# Reshaping a nanobody against a DUF1488 protein

The starting design is a 113-residue nanobody that sits against a mostly helical patch of its target, a DUF1488 domain-containing protein from Paraglaciecola.

Target sequence: MNQAIQILDGAVYKEDKQSLEIQALNSGQLIYCYINGADTKTLLSLYANHQFNIEELLETLIENEQMDNEGQIHLHIDQFT

Starting nanobody: EVQLVESGGGVVQPGGSLRLSCVASRITVSSLVMAWYRQTPGNQRDWLATIFRNGSALYADSVKGRFTVSRDNAKNTVYLQMNSLRPEDTALYYCRDPLNGYWGQGTLVTVSS

In silico complex, binder last:
């Protein structure tokens, strides 16, 4: 586990992105992670049921610089269901 | 108990290819996210690739374009196809079920000229 990466509590659905937003810090820099593909209730339930493991996945992706050109991570619910 | 068993490791020359297999028991790979890691002596395990339930995959930059992850649900198996192998790919290779936290025992790949 990389101590420089911290997944922040409080995932929030963002209507303008139609996605669940999870924020992370990488050495103090804010990184935005999004999961889309379902309504608010379904996305929150997915995250609640798999929170530790989704956070571990996000940490792995951040550590390995798998962010897009805007510094963001985008995932789809079909990747998990 | 749940087991992930890797196989297909061996000795190969630089530029060669190998296909690793990860067979799951008592857990169904078709419902899972599966990942590959490798480890050299004295180092932590390095992430290589993840295959998601819908068949999409992500790769570490060091292996992108050379390695391909795939799944055969009928055989309950995940594969790592490794092409254009280099001496620095020498490592113990592990499969992992990251959403449930399981690891395999590893299969050794040696790339030597």
């Amino acid at each position: 586990m990389n101590q420089a990466i911290q997944i922040l509590d409080g995932a929030v659905y963002k209507e303008d992105k139609q996605s669940l937003e999870i924020q992370a810090l990488n050495s103090g820099q804010l990184i935005y992670c999004y999961i889309n593909g379902a309504d608010t209730k379904t996305l929150l339930s997915l995250y609640a049921n798999h929170q530790f493991n989704i956070e571990e996945l996000l940490e792995t992706l951040i550590e390995n610089e798998q962010m897009d050109n805007e510094g963001q991570i985008h995932l789809h619910i079909d990747q998990f269901t | 108990e749940v087991q992930l068993v890797e196989s297909g490791g061996g000795v190969v020359q630089p530029g060669g290819s190998l296909r690793l297999s990860c067979v799951a028991s008592r857990i169904t790979v078709s419902s899972l996210v599966m990942a590959w890691y490798r480890q050299t002596p004295g180092n932590q395990r390095d992430w290589l690739a993840t295959i998601f339930r819908n068949g999409s995959a992500l790769y570490a930059d060091s292996v992108k374009g050379r390695f391909t992850v795939s799944r055969d649900n009928a055989k309950n198996t995940v594969y790592l196809q490794m092409n254009s192998l280099r001496p620095e790919d020498t490592a113990l290779y592990y499969c992992r079920d990251p959403l449930n936290g399981y690891w395999g025992q590893g299969t050794l790949v040696t790339v030597s000229s």

All structures here, and all verdicts on whether a change helps, hurts or preserves binding, come from computation rather than experiment. Residues are numbered sequentially along each chain, not by an antibody scheme.

The nanobody's CDR2 loop meets the end of the target chain, from Asp78 to Thr81, and reaches across to Leu57, Leu61 and Gln66. Its framework residue Trp47 rests on the target's Thr60, Asn64 and Gln66. From CDR3, Arg96 forms a salt bridge with the target's Glu56, and Leu99 lies against the target's Asn53. Each design is compared with its parent, the best design so far.

## 1. What does R53T do in CDR2?

R53T is predicted to bind about as well as the parent, which stays in place. The binder's Arg53 lies against the target's Phe80 and Thr81 and hydrogen bonds to the backbone of Gln79 and Thr81. Threonine keeps those bonds, adds one to Asp78's backbone, and packs on Gln79 and Phe80. A long, charged side chain seems optional here.

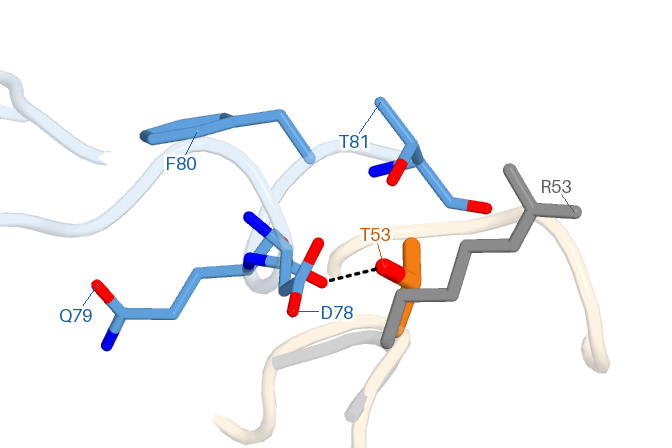
R53T, with the old side chain in gray, the new one in orange and the target's Asp78 to Thr81 in blue. Only one of the repeated predictions is pictured each time, with dashes for its possible hydrogen bonds; the text goes by what most predictions agree on, which may be fewer bonds.

## 2. How does N54R fare next door?

With N54R, predicted binding is worse. The binder's Asn54 nestles against the target's Asp78 and Gln79. Arginine might seem a natural partner for that aspartate, but the design has no reliable pose, so there is no evidence of a salt bridge.

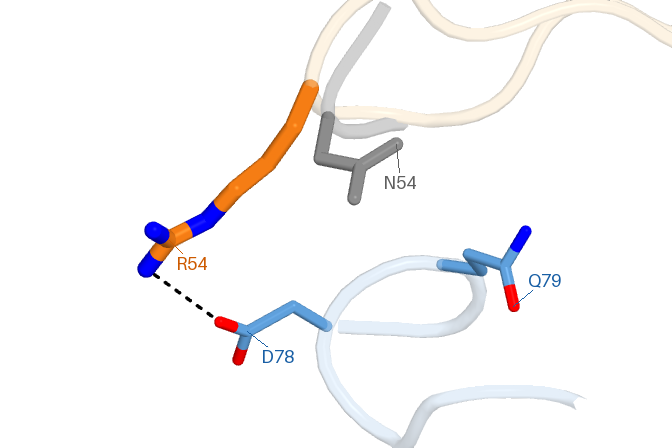
N54R beside the target's Asp78 and Gln79.

## 3. What happens with R53K/N54L?

R53K/N54L is predicted to bind far worse. Lysine preserves the positive charge beside the target's Phe80 and Thr81, while leucine puts a hydrocarbon against polar Asp78 and Gln79. The modelled placement is too uncertain to show new contacts, and the two effects cannot be separated.

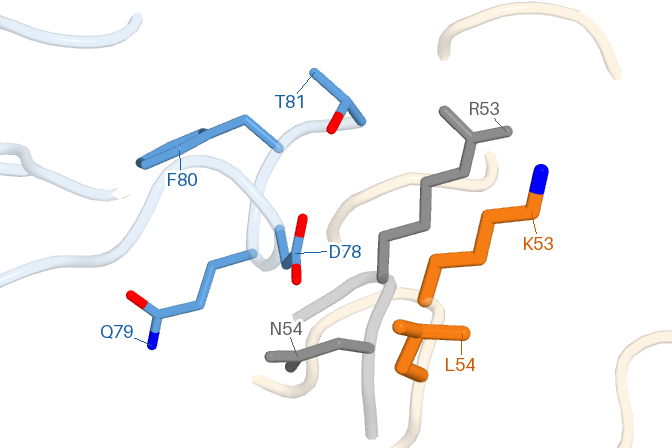
R53K/N54L laid onto the earlier design's pose, with the target's Asp78 to Thr81.

## 4. Where does F52V/L99I lead?

F52V/L99I leads to far worse predicted binding. In the parent, Phe52 of CDR2 spans the target's Leu57, Leu75, Gln79 and Phe80, and Leu99 touches its Asn53. Valine probably covers less of that largely hydrophobic surface, and isoleucine branches closer to the backbone than leucine. Without a trustworthy pose, either could be responsible.

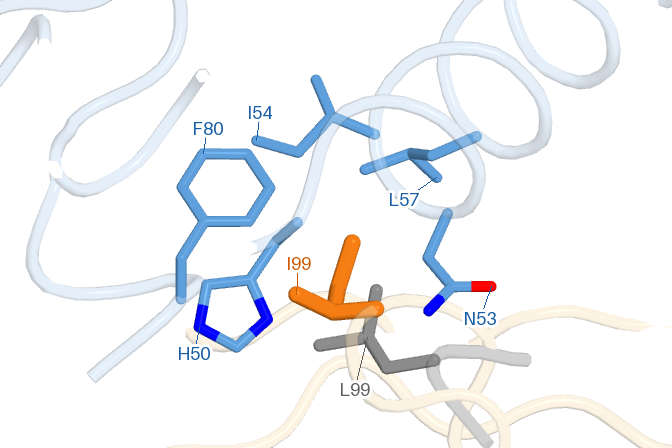
L99I with the target's His50, Asn53, Ile54, Leu57 and Phe80.

## 5. What comes of N54H?

The N54H design is predicted to bind worse. Like asparagine, histidine can donate and accept hydrogen bonds, but it brings a ring to the contact with the target's Asp78 and Gln79. No dependable pose emerges, so polarity alone appears insufficient.

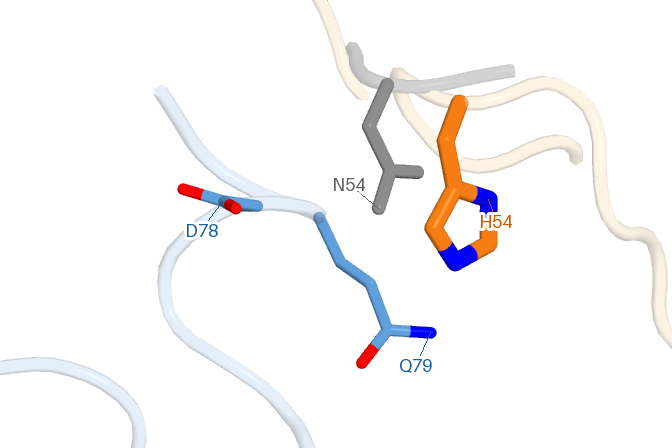
N54H next to the target's Asp78 and Gln79.

## 6. How does the pair Y59A/N100R compare?

Y59A/N100R is predicted to bind worse than the parent. In CDR2, the backbone of Tyr59 hydrogen bonds to the target's Gln66, which alanine only grazes. Perhaps the tyrosine ring holds that backbone in position. Arg100 in CDR3 hardly meets the target's Asn53, just like the asparagine before it, although the binder's Arg53 gains contact with Gln79.

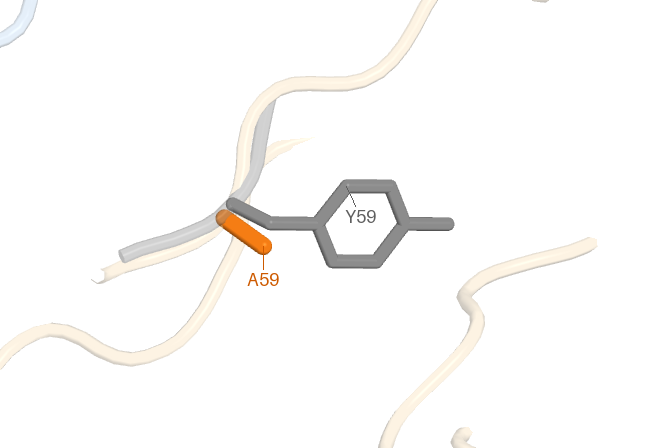
Y59A, with no target residue near enough to be drawn.

## 7. What is the effect of N54M/L99E?

Predicted binding is far worse with N54M/L99E. The pair makes the binder nonpolar where it faces the target's Asp78 and Gln79, and charged where its leucine lay against the target's Asn53. Either mismatch is plausible, but the pose is too uncertain to tell.

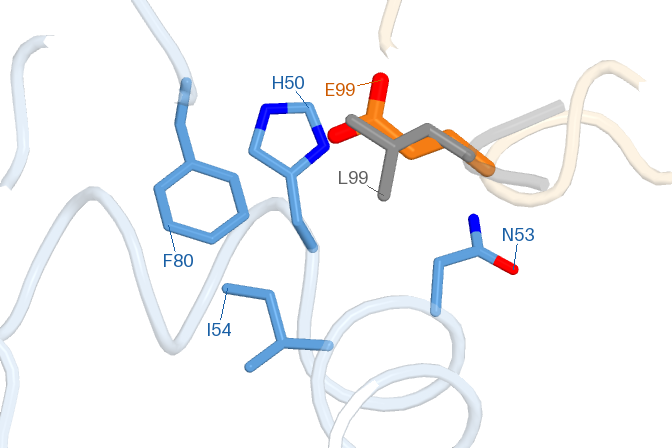
L99E laid onto the earlier design's pose, with the target's His50, Asn53, Ile54 and Phe80.

## 8. What do the glutamines of S56Q/Y59Q do?

S56Q/Y59Q is expected to bind worse. The binder's Ser56, in CDR2, hydrogen bonds to the target's Gln79, and glutamine does the same. At position 59, however, the backbone bond to the target's Gln66 disappears. Both tyrosine replacements lose it, which casts suspicion on this position, though neither is tested alone.

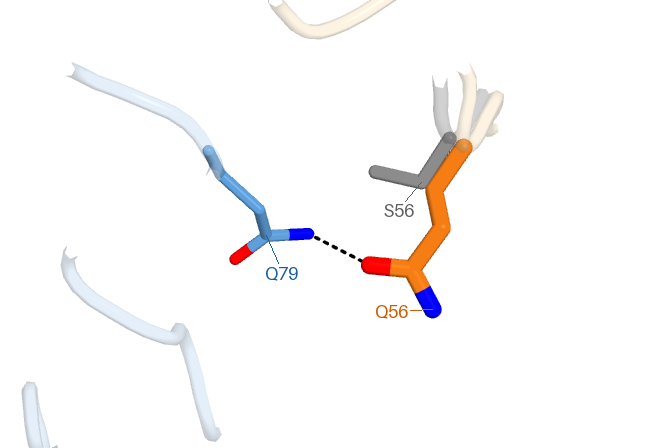
S56Q with the target's Gln79.

## 9. And N54V?

N54V is predicted to bind worse, with no well-defined pose. Valine is close to asparagine in size, but it is branched and offers no polar group to the target's Asp78 and Gln79. Bulk alone is therefore unlikely to explain this position's sensitivity.

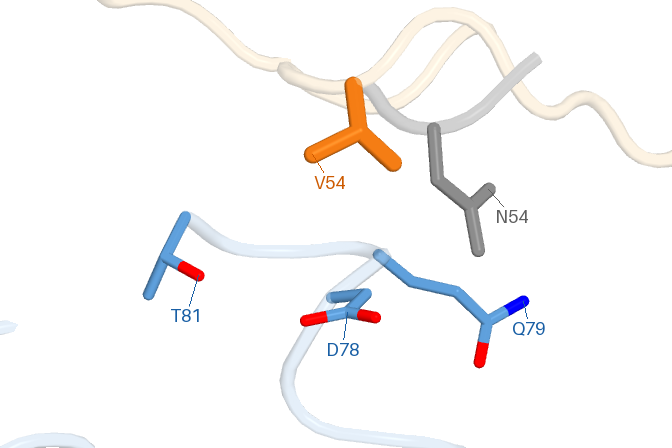
N54V with the target's Asp78, Gln79 and Thr81.

## 10. How does T28P/R53K turn out?

T28P/R53K is predicted to bind better and becomes the parent. Lys53 keeps the backbone pairing with the target's Gln79 and the packing on Phe80 and Thr81, and it hydrogen bonds to the backbone of Phe80 instead of Thr81. Position 28, in CDR1, has no lasting target contact before or after, though proline might stiffen the loop.

Either change could supply the gain. Lysine is evidently tolerated here, which points to leucine as the likelier problem in design 3.

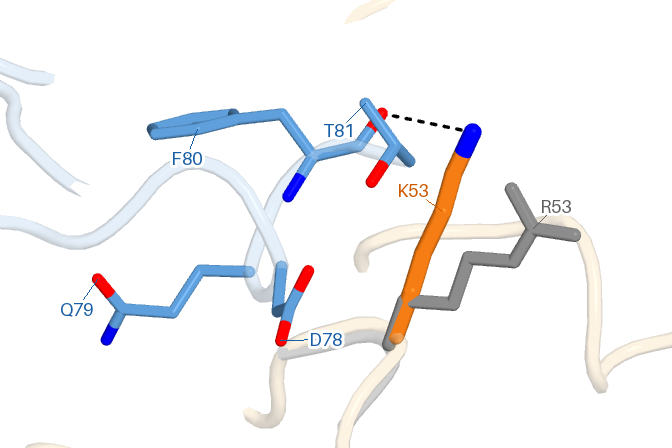
R53K alongside the target's Asp78 to Thr81.

## 11. What does N100K do at the edge of the site?

Binding is predicted to be worse with N100K. Asparagine and lysine alike only brush the target's Asn53, so the contacts do not explain the drop. As with arginine earlier, the added positive charge finds no partner.

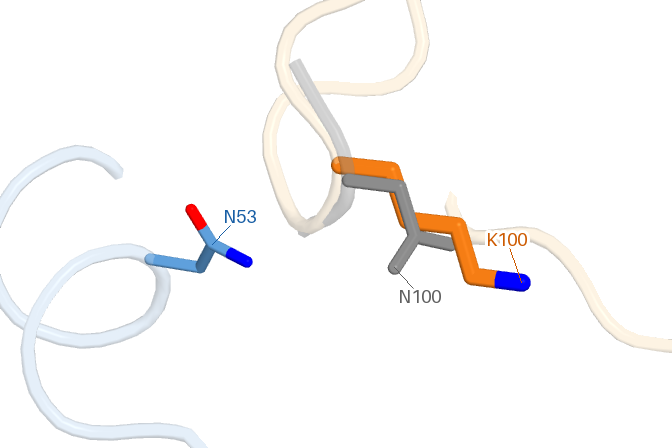
N100K near the target's Asn53.

## 12. What does P98L do in CDR3?

P98L is predicted to bind better, and it is carried forward. Pro98 scarcely reaches the target's Asn53 and Glu56, whereas leucine packs against its Leu57. Covering this hydrophobic helix residue is a plausible source of the gain, as is freeing the loop from proline's constraint. The binder's Asp61 also picks up a hydrogen bond to the target's Gln66.

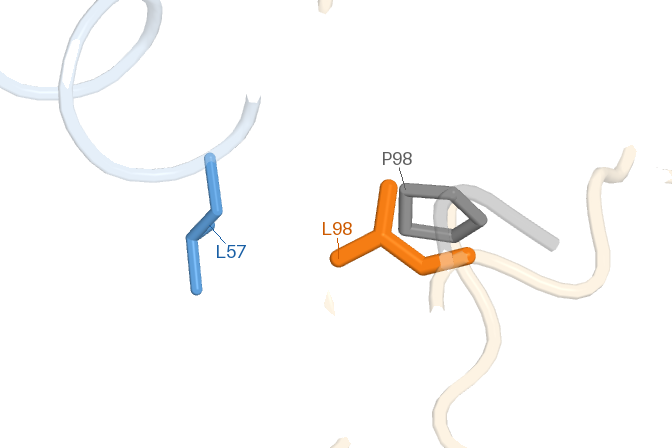
P98L with the target's Leu57.

## 13. How does CDR2 respond to F52Y/S56R?

F52Y/S56R is predicted to bind far worse. In this parent, Phe52 touches the target's Leu57, Gln79 and Phe80, but tyrosine keeps only Gln79. Arg56 preserves serine's hydrogen bond to Gln79. Elsewhere, the binder's Trp47 and Leu58 leave the target's Leu61, and the new bond to Gln66 goes.

Tyrosine's hydroxyl may sit poorly on a hydrophobic surface, though the bulky arginine could also shift the loop.

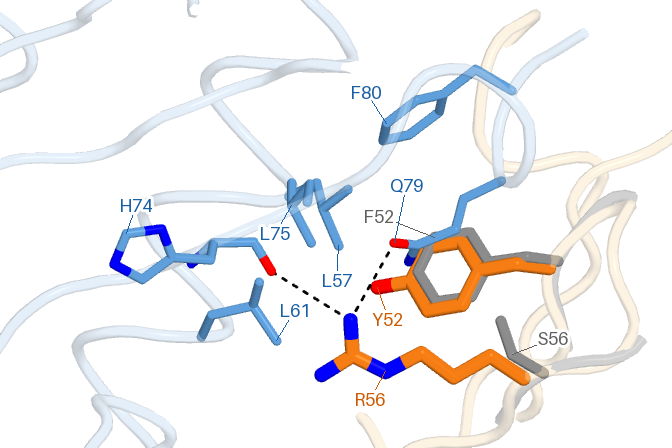
F52Y/S56R with the target's Leu57, Leu61, His74, Leu75, Gln79 and Phe80.

## 14. What follows from L32I/L98V?

L32I/L98V is predicted to bind far better and takes over as the parent. Val98 packs on the target's Leu57 as leucine did, and position 32 in CDR1 makes no persistent target contact either way. The binder's Lys53 gains packing on Gln79, while Phe52 loses Leu57 and Asp61 loses its bond to Gln66.

These contacts do not account for so large a gain. Both new side chains branch near the backbone and might steady their loops, but neither can be credited alone.

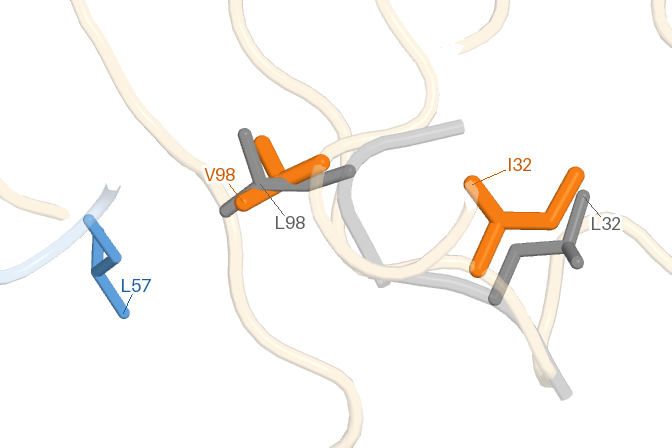
L32I/L98V, shown with the target's Leu57.

## 15. How does N54Y compare with this parent?

N54Y is predicted to bind far worse. Asn54 now pairs its backbone with that of the target's Asp78 and packs on Asp78 and Gln79. Tyrosine retains only the packing on Asp78.

The binder's Phe52 moves from the target's Phe80 to Leu75, its Val33 meets Phe80, and its Gln44 bonds to the backbone of the target's Met1. The ring seems to force a rearrangement that these new contacts do not repay.

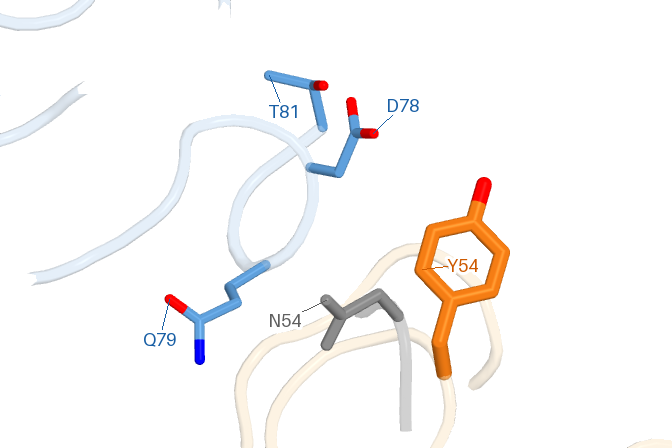
N54Y with the target's Asp78, Gln79 and Thr81.

## 16. What does an aromatic ring do in L99F?

For L99F, the prediction is worse binding. Leu99 here touches the target's Phe80 and hydrogen bonds through its backbone to the target's Asn53. Phenylalanine keeps both and adds packing on the target's His50, Asn53 and Ile54.

However, the binder's Asn54 loses its backbone bond to Asp78, and Val98 gives up Leu57 as Phe52 regains it. The larger side chain may win local contact at the expense of the overall fit.

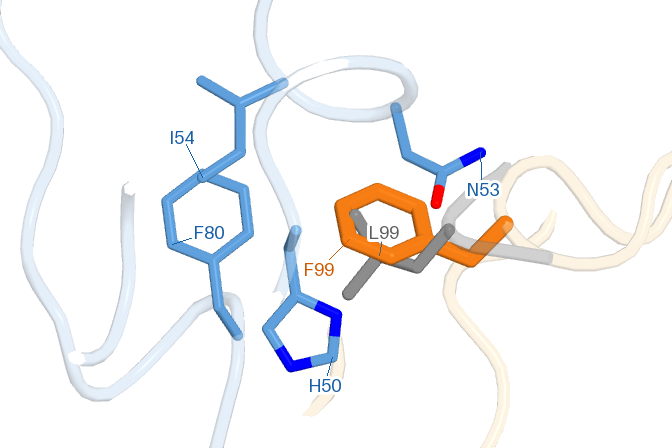
L99F among the target's His50, Asn53, Ile54 and Phe80.

## 17. How do the charge changes in N54D/R96I play out?

N54D/R96I is predicted to bind worse. Aspartate still packs on the target's Asp78 and Gln79, but it loses the backbone bond and puts like charges side by side. Isoleucine removes Arg96's salt bridge with the target's Glu56 and makes no stable contact in return. Both losses could matter.

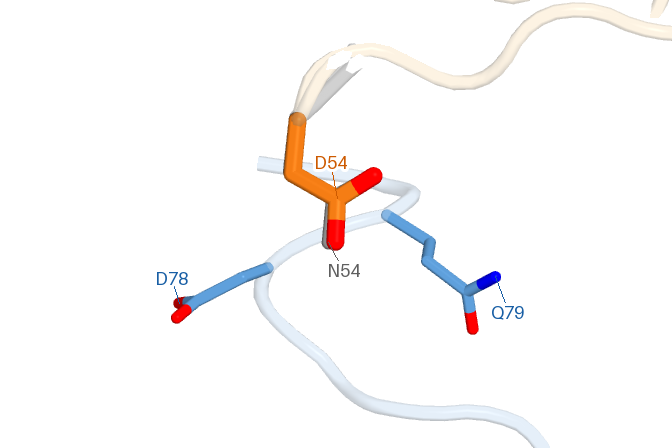
N54D beside the target's Asp78 and Gln79.

## 18. What about N54M/V98L?

With N54M/V98L, predicted binding is far worse. Methionine touches the target's Asp78 but loses the backbone bond and the contact with Gln79, while Leu98 still reaches Leu57. The binder's Trp47 also leaves the target's Leu61 and Gln66, and Phe52 leaves Phe80. Methionine resembles tyrosine in its local losses, but the return to leucine may contribute too.

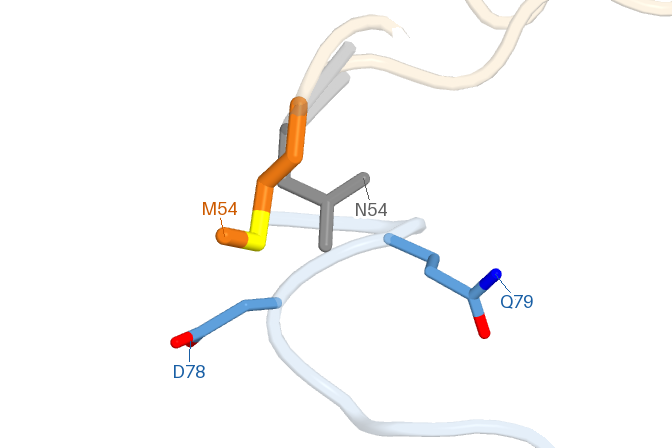
N54M with the target's Asp78 and Gln79.

## What this target wants

The best design overall is number 14, which differs from the start by T28P/L32I/R53K/P98V. It is predicted to bind far better than the starting nanobody, with a confidently modelled interface.

Its sequence: EVQLVESGGGVVQPGGSLRLSCVASRIPVSSIVMAWYRQTPGNQRDWLATIFKNGSALYADSVKGRFTVSRDNAKNTVYLQMNSLRPEDTALYYCRDVLNGYWGQGTLVTVSS

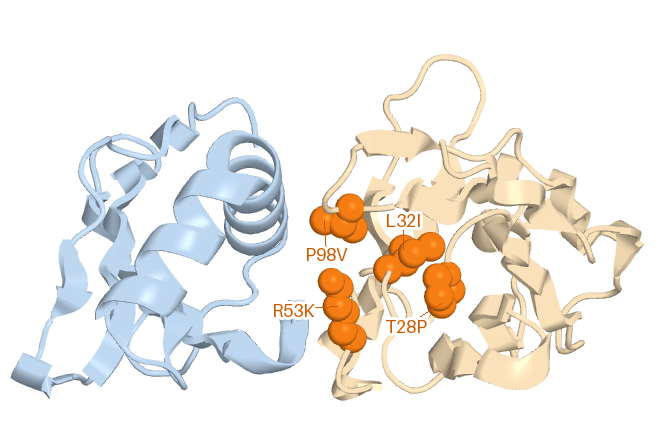
The final complex, with the target in pale blue, the binder in pale orange and the side chains that differ from the start as orange spheres.

The predictions favor a CDR2 that pairs backbone to backbone with the target's Asp78 and Gln79. Asparagine at binder position 54 is the clearest preference, since every design replacing it fares worse. Position 53 is more forgiving, accepting arginine, threonine or lysine. The binder's Ser56 and the backbone of its Tyr59 supply hydrogen bonds to Gln79 and Gln66, and Arg96 answers the charge of Glu56.

The target's hydrophobic residues appear to want nonpolar partners of the right size: Phe52 and Leu99 on Phe80, Trp47 and Leu58 on Leu61, and a compact aliphatic residue such as Val98 on Leu57. Pro28 and Ile32 are worth keeping, although their individual roles are unresolved.

The predictions argue against a ring at binder position 99 and a positive charge at 100. Replacing Phe52, Tyr59 or Arg96 also looks risky, though that evidence comes only from paired changes.